# Tuning a minibinder against a DUF6892 domain protein

The starting design is an 80-residue minibinder that rests its second and fourth helices on a DUF6892 domain-containing protein from Pseudonocardiaceae.

Target sequence: MSQPIPFTDTNFKLAVVQELMYNQDLLPEFDLREYAAQQGFTYDAGSVEAVPEALAYFEALEVPVELADKITEIEMDGGNEIYLEIAPNWDGEDGLFDVDEFADLRHFPNLKSMTLLYTGNEEALETLRARGIEADWL

Starting design: SMKREQVLYLISQLKNNPGVTRKQLRKQFAKYVAENPDLEEWISVINELAEEFADDPDVAKLLQILLGHAKKMARRERAQ

Modelled complex:
Amino acid sequence: MSQPIPFTDTNFKLAVVQELMYNQDLLPEFDLREYAAQQGFTYDAGSVEAVPEALAYFEALEVPVELADKITEIEMDGGNEIYLEIAPNWDGEDGLFDVDEFADLRHFPNLKSMTLLYTGNEEALETLRARGIEADWL
Amino acid sequence: SMKREQVLYLISQLKNNPGVTRKQLRKQFAKYVAENPDLEEWISVINELAEEFADDPDVAKLLQILLGHAKKMARRERAQ
Repeated sequence: MSQPIPFTDTNFKLAVVQELMYNQDLLPEFDLREYAAQQGFTYDAGSVEAVPEALAYFEALEVPVELADKITEIEMDGGNEIYLEIAPNWDGEDGLFDVDEFADLRHFPNLKSMTLLYTGNEEALETLRARGIEADWL
Repeated sequence: SMKREQVLYLISQLKNNPGVTRKQLRKQFAKYVAENPDLEEWISVINELAEEFADDPDVAKLLQILLGHAKKMARRERAQ
């Protein structure tokens, strides 16, 4: 088995997994309803907060290092499926999925653009742009 | 309304265009929002359509994606 990408930031990992799993279909898709039925737990389908079992699934998910080169863009859109699978009725009013740390960029040599969930931290955009990445708030 | 017609168009693409992806439809919606940025009206239209299409799980998922985009854009506007 190839080595997993060693992520240091969970929310950065979630944005990467959105691109690989839901946009490029390179990982088997996670569906919270199906997962809950398989594992035998219940959850609040109206939850604005993270369903712990869904968050734990993505925290444990190993992303093979071979997939790193497939990432050319990361888009942190409020409608990303991964956010809605974790927090089924997430309303965007909190910073649940915000990303302010970019050490994990080192794993993605082909990344050209990032769109971030708004936090007001303009140094985040400066950091990305200094590395040659087109960066904006969503 | 024009916003309702634009969301109905995206729904029709989901149902009738087998090559279209959810990402493509979300990006098209983002363009509609940029052209007419009344986010409260977008959210109202999406909620109305979510009730009308409540029994179609694929359409319901699309509408939740569009709603998530609109809600987060609305939060960004309030924070600025």

On binder helix 2, R22, K23, R26 and K27 form salt bridges with an acidic stretch of the target that includes E29, E73, E75, D77 and E81. Helix 4 runs from K61, beside target E85, across the target's 77–80 and 91–94 loops to R76 and A79, which meet target Y118.

All structures and binding effects here come from computer prediction, not experiment. Each variant is compared with the template, the best design so far, and all substitutions are in the binder.

## I65M/M73F

With I65M/M73F, predicted binding is weaker. On helix 4, M65 keeps the isoleucine's contacts with target G79 and E81 and also reaches L84, while F73, like the methionine, only grazes target L138. Binder R26 trades target E75 for E81. Flexible methionine may fit less snugly than branched isoleucine, but the two substitutions cannot be separated.

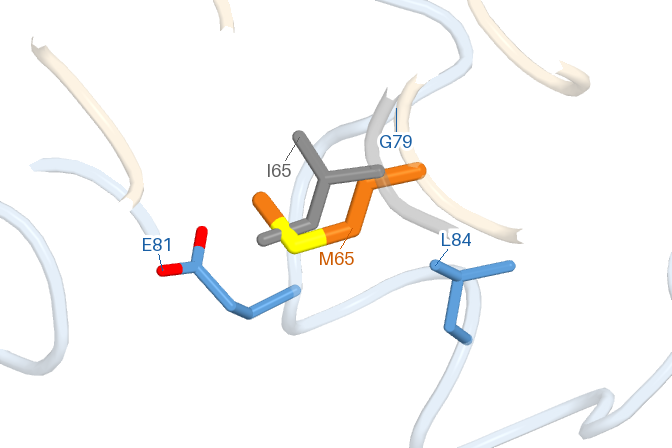
I65M beside target G79, E81 and L84, with the old side chain gray, the new one orange and target residues blue. These views use one predicted model apiece and draw its polar contacts as dashes; only those that persist from model to model count as bonds in the text.

## R26N

R26N is predicted to be strongly deleterious. The arginine on helix 2 forms salt bridges with target E75 and D77, whereas the short, neutral asparagine only hydrogen-bonds to D77. Binder R22 also loses its pairing with target E29 and E81, which suggests that the disturbance spreads along the helix.

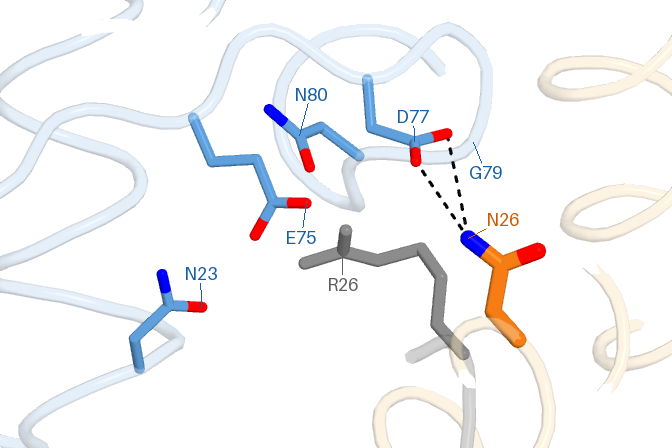
R26N with target E75, D77 and G79.

## H69Q/R76Y

The modelled interaction gets much weaker with H69Q/R76Y. Q69 stays against target D77 but lacks the histidine's hydrogen bond. Farther along helix 4, Y76 still lies against target Y118 and W137, but gives up the arginine's contact with L138 and its hydrogen bonds to the backbone of W137 and L138. Either loss could matter.

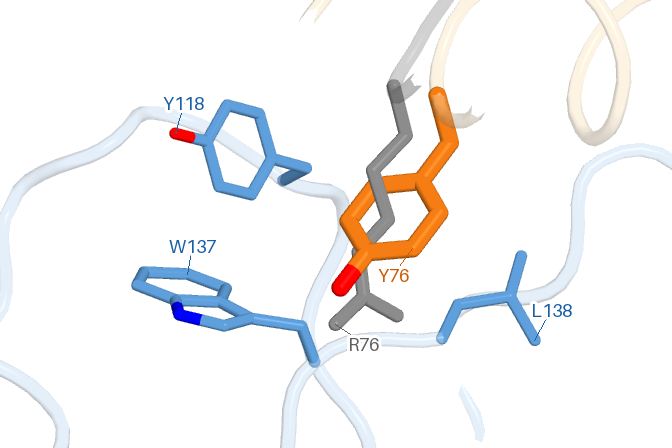
R76Y with target Y118, W137 and L138.

## Q64G/R75K

Q64G/R75K is predicted to be beneficial and becomes the template. Glycine gives up most of the glutamine's contact with target L84. K75 holds target E93 much as the arginine did, but drops the hydrogen bond to the backbone of G92. Meanwhile, binder K61 gains salt bridges with target E29 and D31. Smaller side chains may let helix 4 settle differently, though neither substitution can be credited alone.

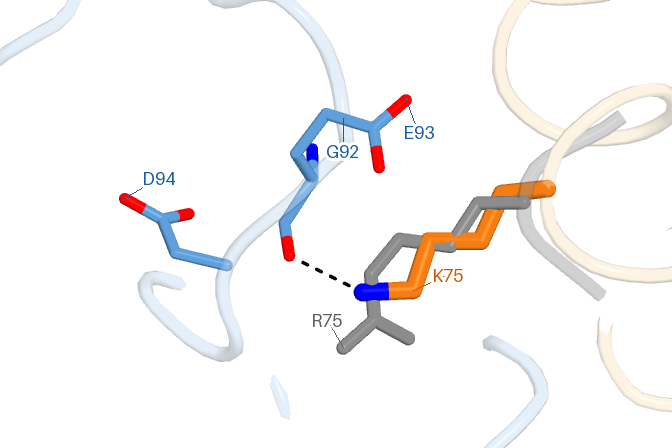
R75K beside target G92, E93 and D94.

## K61E/R78A

Predicted binding is much weaker with K61E/R78A. The lysine's salt bridges to target E29 and D31 give way to a glutamate near the like-charged target E85. Toward the other end of helix 4, alanine cannot replace the arginine's bridge to target E93. Repulsion and lost charge pairing probably both contribute on so acidic a surface.

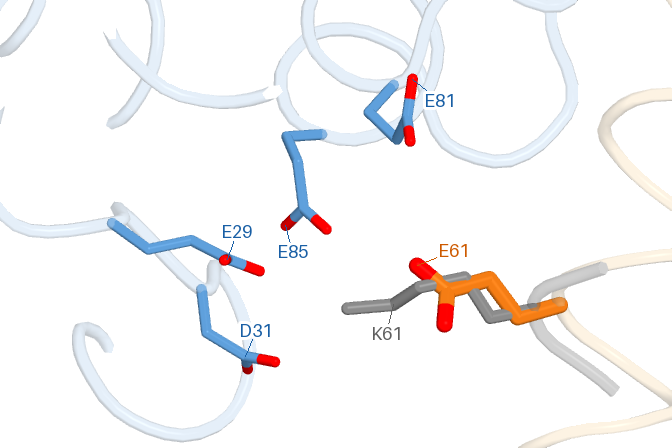
K61E among target E29, D31, E81 and E85.

## K72S

K72S makes the modelled interaction stronger and is carried forward. The lysine on helix 4 stretches across target G78, W90, G92 and L117, hydrogen-bonding to the backbone of G92. Serine instead bonds to the backbone of G78. Binder K75 shifts from target E93 to G92, and binder M73 settles against target L138. The lysine had no salt bridge to lose, and a small polar residue may simply fit better between these loops.

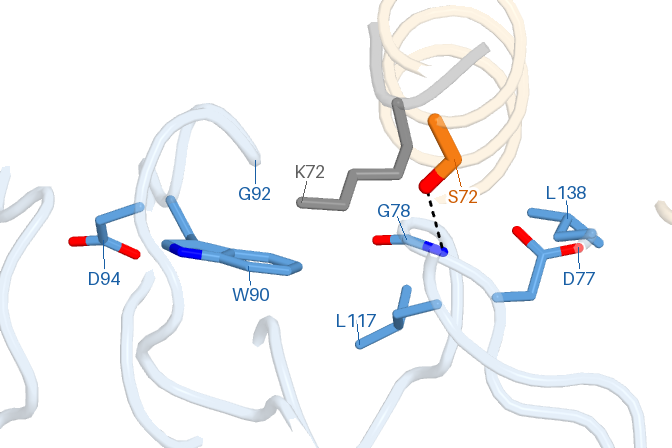
K72S with target G78, W90, G92 and L117.

## K61E/I65Y

K61E/I65Y is predicted to be harmful. Glutamate again sits near target E85, this time forfeiting salt bridges with D31 and E85. The bulky Y65 keeps contact with target E81 and reaches L84, but leaves G79. Charge reversal at position 61 is a recurring suspect, although the tyrosine may share the blame.

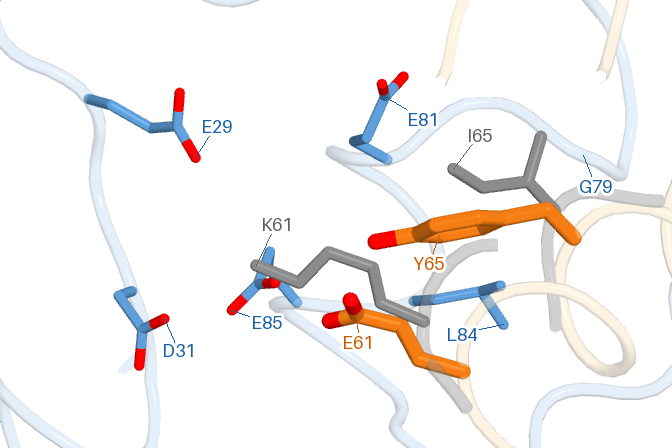
K61E/I65Y with target D31, G79, E81, L84 and E85.

## K27N/A79V

The pair K27N/A79V is predicted to be neutral, so the template stands. N27 loses the lysine's salt bridge to target E75, but binder K23 moves over from target E19 and E73 to take it up, perhaps compensating. Near the end of helix 4, valine rests on target Y118 just as alanine does.

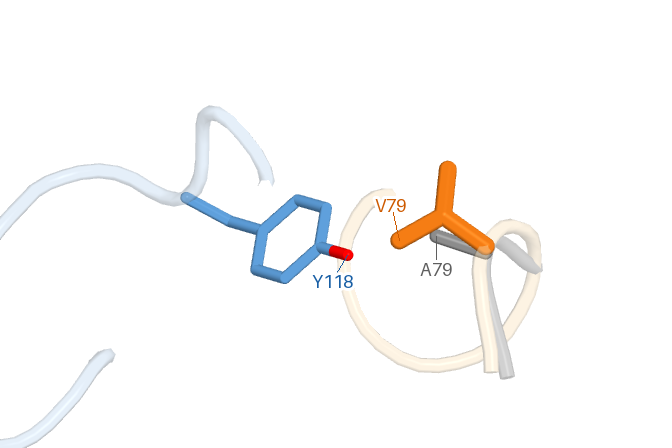
A79V against target Y118.

## G64W/H69T

Predicted binding is weaker with G64W/H69T. Tryptophan spreads over target L84, E85 and P88 and hydrogen-bonds to the backbone of P88, while threonine preserves the histidine's hydrogen bond to target D77. These local contacts do not explain the decline. Elsewhere, binder K61 loses target D31 and binder K75 loses target G92, so helix 4 may sit less well despite the added surface.

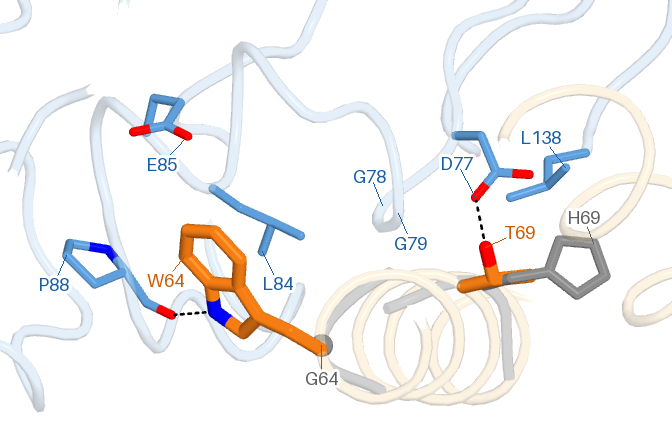
G64W/H69T with target D77, L84, E85 and P88.

## R76Q/R78W

The modelled interaction weakens with R76Q/R78W. Q76 retains the contact with target Y118 and the hydrogen bond to the backbone of L138, but no longer reaches W137. W78 merely brushes target E93, with which the arginine formed a salt bridge. Both losses are plausible causes: one uncovers an aromatic ring, and the other removes a charge partner.

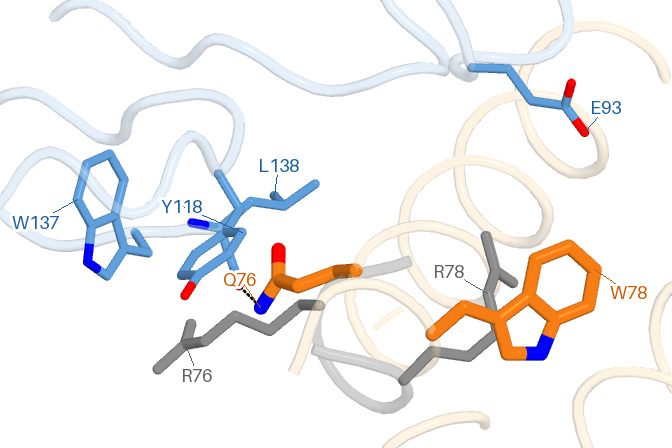
R76Q/R78W with target E93, Y118, W137 and L138.

## K71Q

K71Q is predicted to be harmless, with no gain, and is not kept. The lysine on helix 4 hardly meets target D91, and glutamine makes fuller contact with it. A positive charge that forms no salt bridge appears dispensable here, even beside an aspartate.

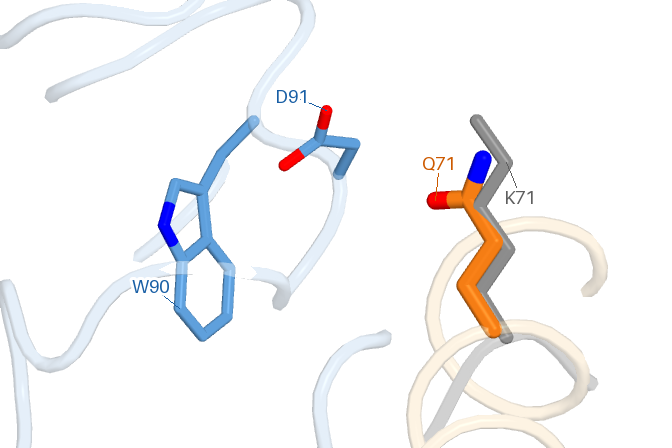
K71Q near target W90 and D91.

## R22Q/M73H

R22Q/M73H weakens predicted binding. Q22 loses the arginine's salt bridges with target E29 and E81, and binder K23 lets go of target E19, N23 and E73 in favor of Y22 and D25. H73 keeps the methionine's contact with target L138 and adds a hydrogen bond to D77. The losses on helix 2 look the likelier cause, though they are not tested alone.

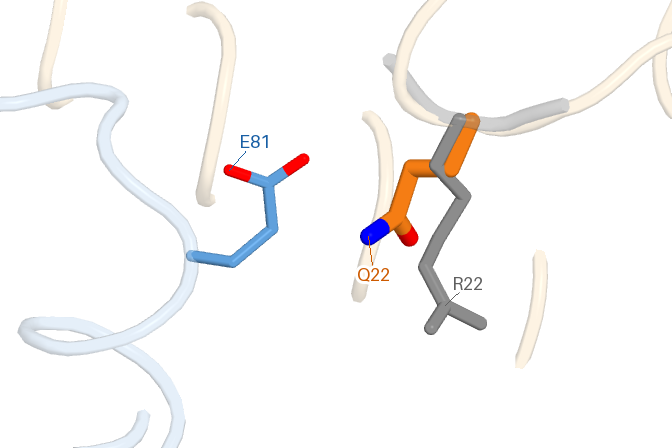
R22Q near target E81, with the old binder laid onto the new pose.

## R26L/H69Q

R26L/H69Q is predicted to be highly deleterious. Leucine lies against target G79 instead of D77 and offers the nearby carboxylates no polar partner. Binder K27 loses target E75, and binder M73 loses target L138. Q69 keeps the hydrogen bond to D77 this time, yet H69Q has now appeared in two large declines, so it cannot be cleared.

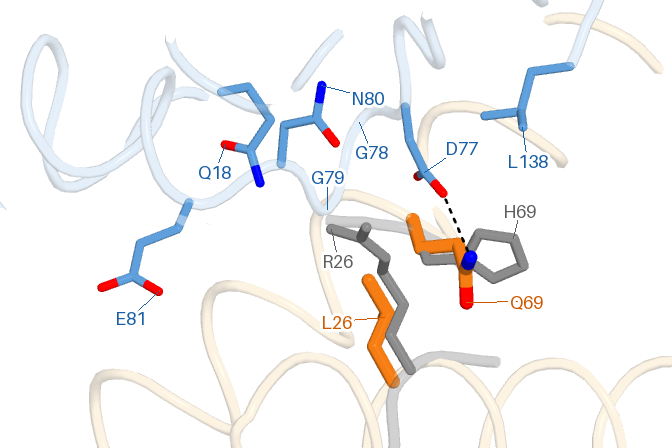
R26L/H69Q around target D77, G78 and G79.

## I65L/A79V

With I65L/A79V, the modelled interaction gets far weaker. Leucine keeps target G79 and E81 and adds L84, and valine still meets target Y118, so the contacts offer little explanation. Because A79V was tolerated alongside K27N, suspicion falls on position 65, where the exact branching of isoleucine may suit the surface around target G79.

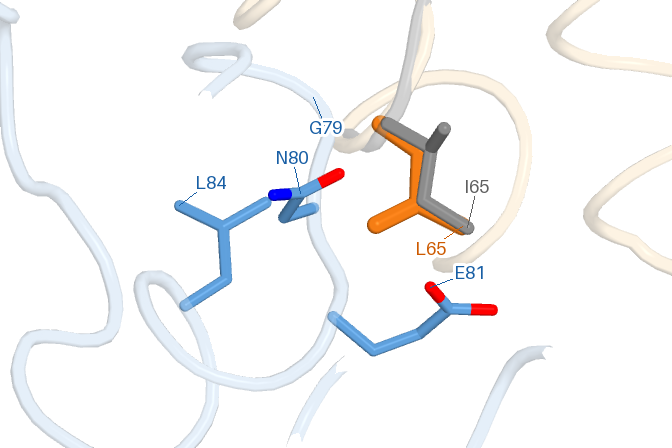
I65L with target G79, N80, E81 and L84.

## R26Q

R26Q leaves predicted binding about the same and is not adopted. In this template the arginine lies against target D77 without a steady salt bridge, and glutamine hydrogen-bonds to that residue. Binder K23 replaces binder K27 at target E75. Charge is therefore not always required at position 26. Glutamine's extra length may explain the contrast with asparagine, although the templates also differ.

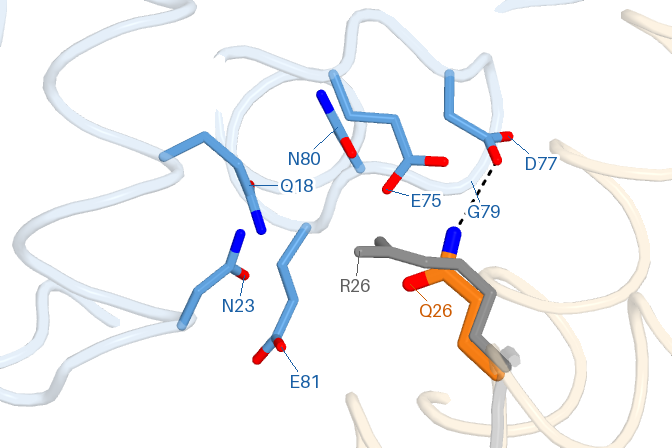
R26Q with target E75, D77 and G79.

## K71S/R76L

K71S/R76L is predicted to be deleterious. Serine, like the lysine, only skims target D91. Leucine keeps the contacts with target Y118 and W137 but cannot supply the arginine's hydrogen bond to the backbone of L138. Binder K23 also loses target E19, and binder K75 loses target G92. These small losses may add up, but none stands out as the cause.

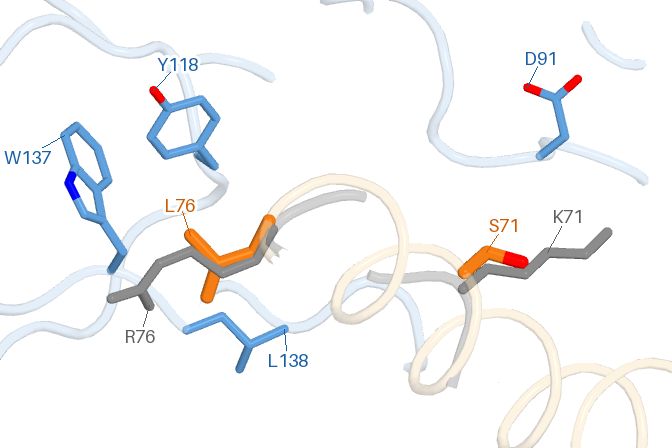
K71S/R76L with target D91, Y118, W137 and L138.

## K23Y/R76L

Predicted binding is stronger with K23Y/R76L, which becomes the template. Tyrosine stays against target N23 while giving up the lysine's salt bridges with E19 and E73. L76 again rests on target Y118 and W137 without the bond to L138. Elsewhere, binder R26 gains target G79, binder K61 pairs with target E81, and binder I65 reaches target L84.

Since R76L also appears in the preceding, unfavorable pair, its partner evidently matters. Tyrosine may seat helix 2 better than a lysine that readily changes partners, but neither substitution is tested alone.

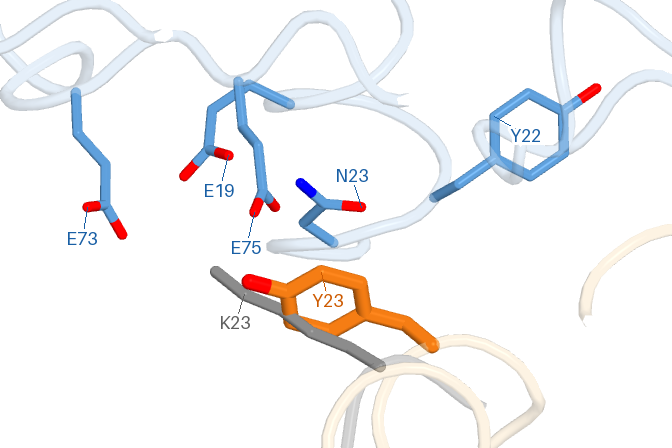
K23Y with target E19, Y22, N23 and E73.

## S72T

S72T is predicted to be neutral, and serine stays. Threonine preserves the hydrogen bond to the backbone of target G78 and adds contact with G78 and W90. The site seems to accept either small hydroxyl side chain, with no reward for the extra methyl group.

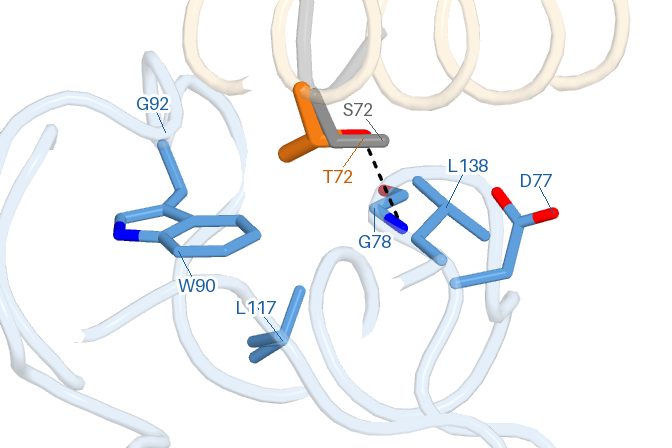
S72T with target G78, W90 and G92.

## M73V

The modelled interaction is essentially unchanged by M73V, and the template is retained. The shorter valine withdraws from target L138, which the methionine touches. That hydrophobic contact appears to contribute little.

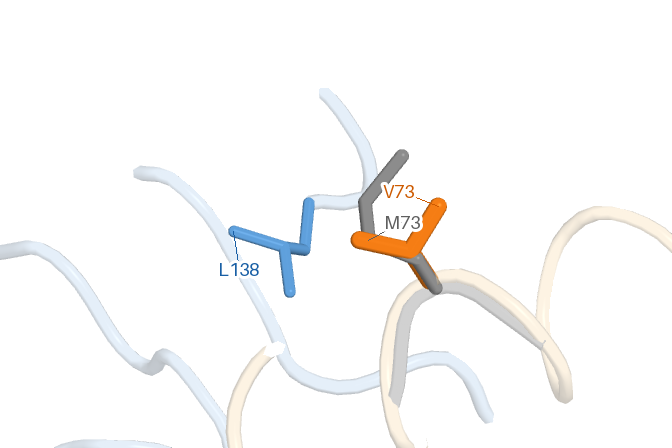
M73V near target L138.

## What the target wants from a binder

The best design carries K23Y/Q64G/K72S/R75K/R76L. Its predicted binding is far stronger than that of the starting design, and its interface is modelled with confidence.

Final design: SMKREQVLYLISQLKNNPGVTRYQLRKQFAKYVAENPDLEEWISVINELAEEFADDPDVAKLLGILLGHAKSMAKLERAQ

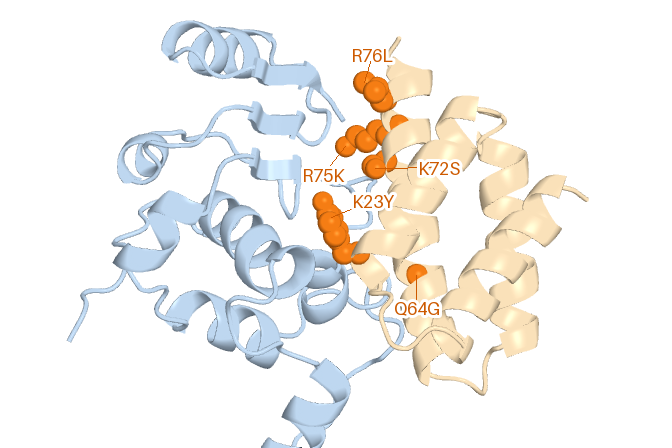
The final complex, with the target pale blue, the binder pale orange and side chains that differ from the start as orange spheres.

The predictions favor positive residues where they can pair with the target's acids: binder R22 with target E29 and E81, binder K61 with target D31, E81 and E85, and binder R78 with target E93. Every variant that removes one of these is predicted to bind more weakly, although each carries a second substitution. Binder position 26 appears to need a long polar side chain, arginine or glutamine, that reaches target D77. Charge seems less important at binder positions 23, 27 and 71.

Along helix 4, the models favor keeping I65 over target G79, E81 and L84, and H69 against target D77, again on evidence from paired substitutions. The clearest single lesson is at binder position 72, where a small hydroxyl side chain bonds to the backbone of target G78. Binder G64 with K75 is favored as a pair, as is Y23 against target N23 with L76 against target Y118 and W137. Binder positions 73 and 79 tolerate valine in some settings.

The predictions argue against asparagine at binder position 26 and a long lysine at 72, and, less directly, against glutamate at 61, leucine at 26, glutamine at 69, tryptophan at 64 or 78, and swapping out isoleucine at 65. On this target, well-placed charges and a close fit appear to count for more than added contact.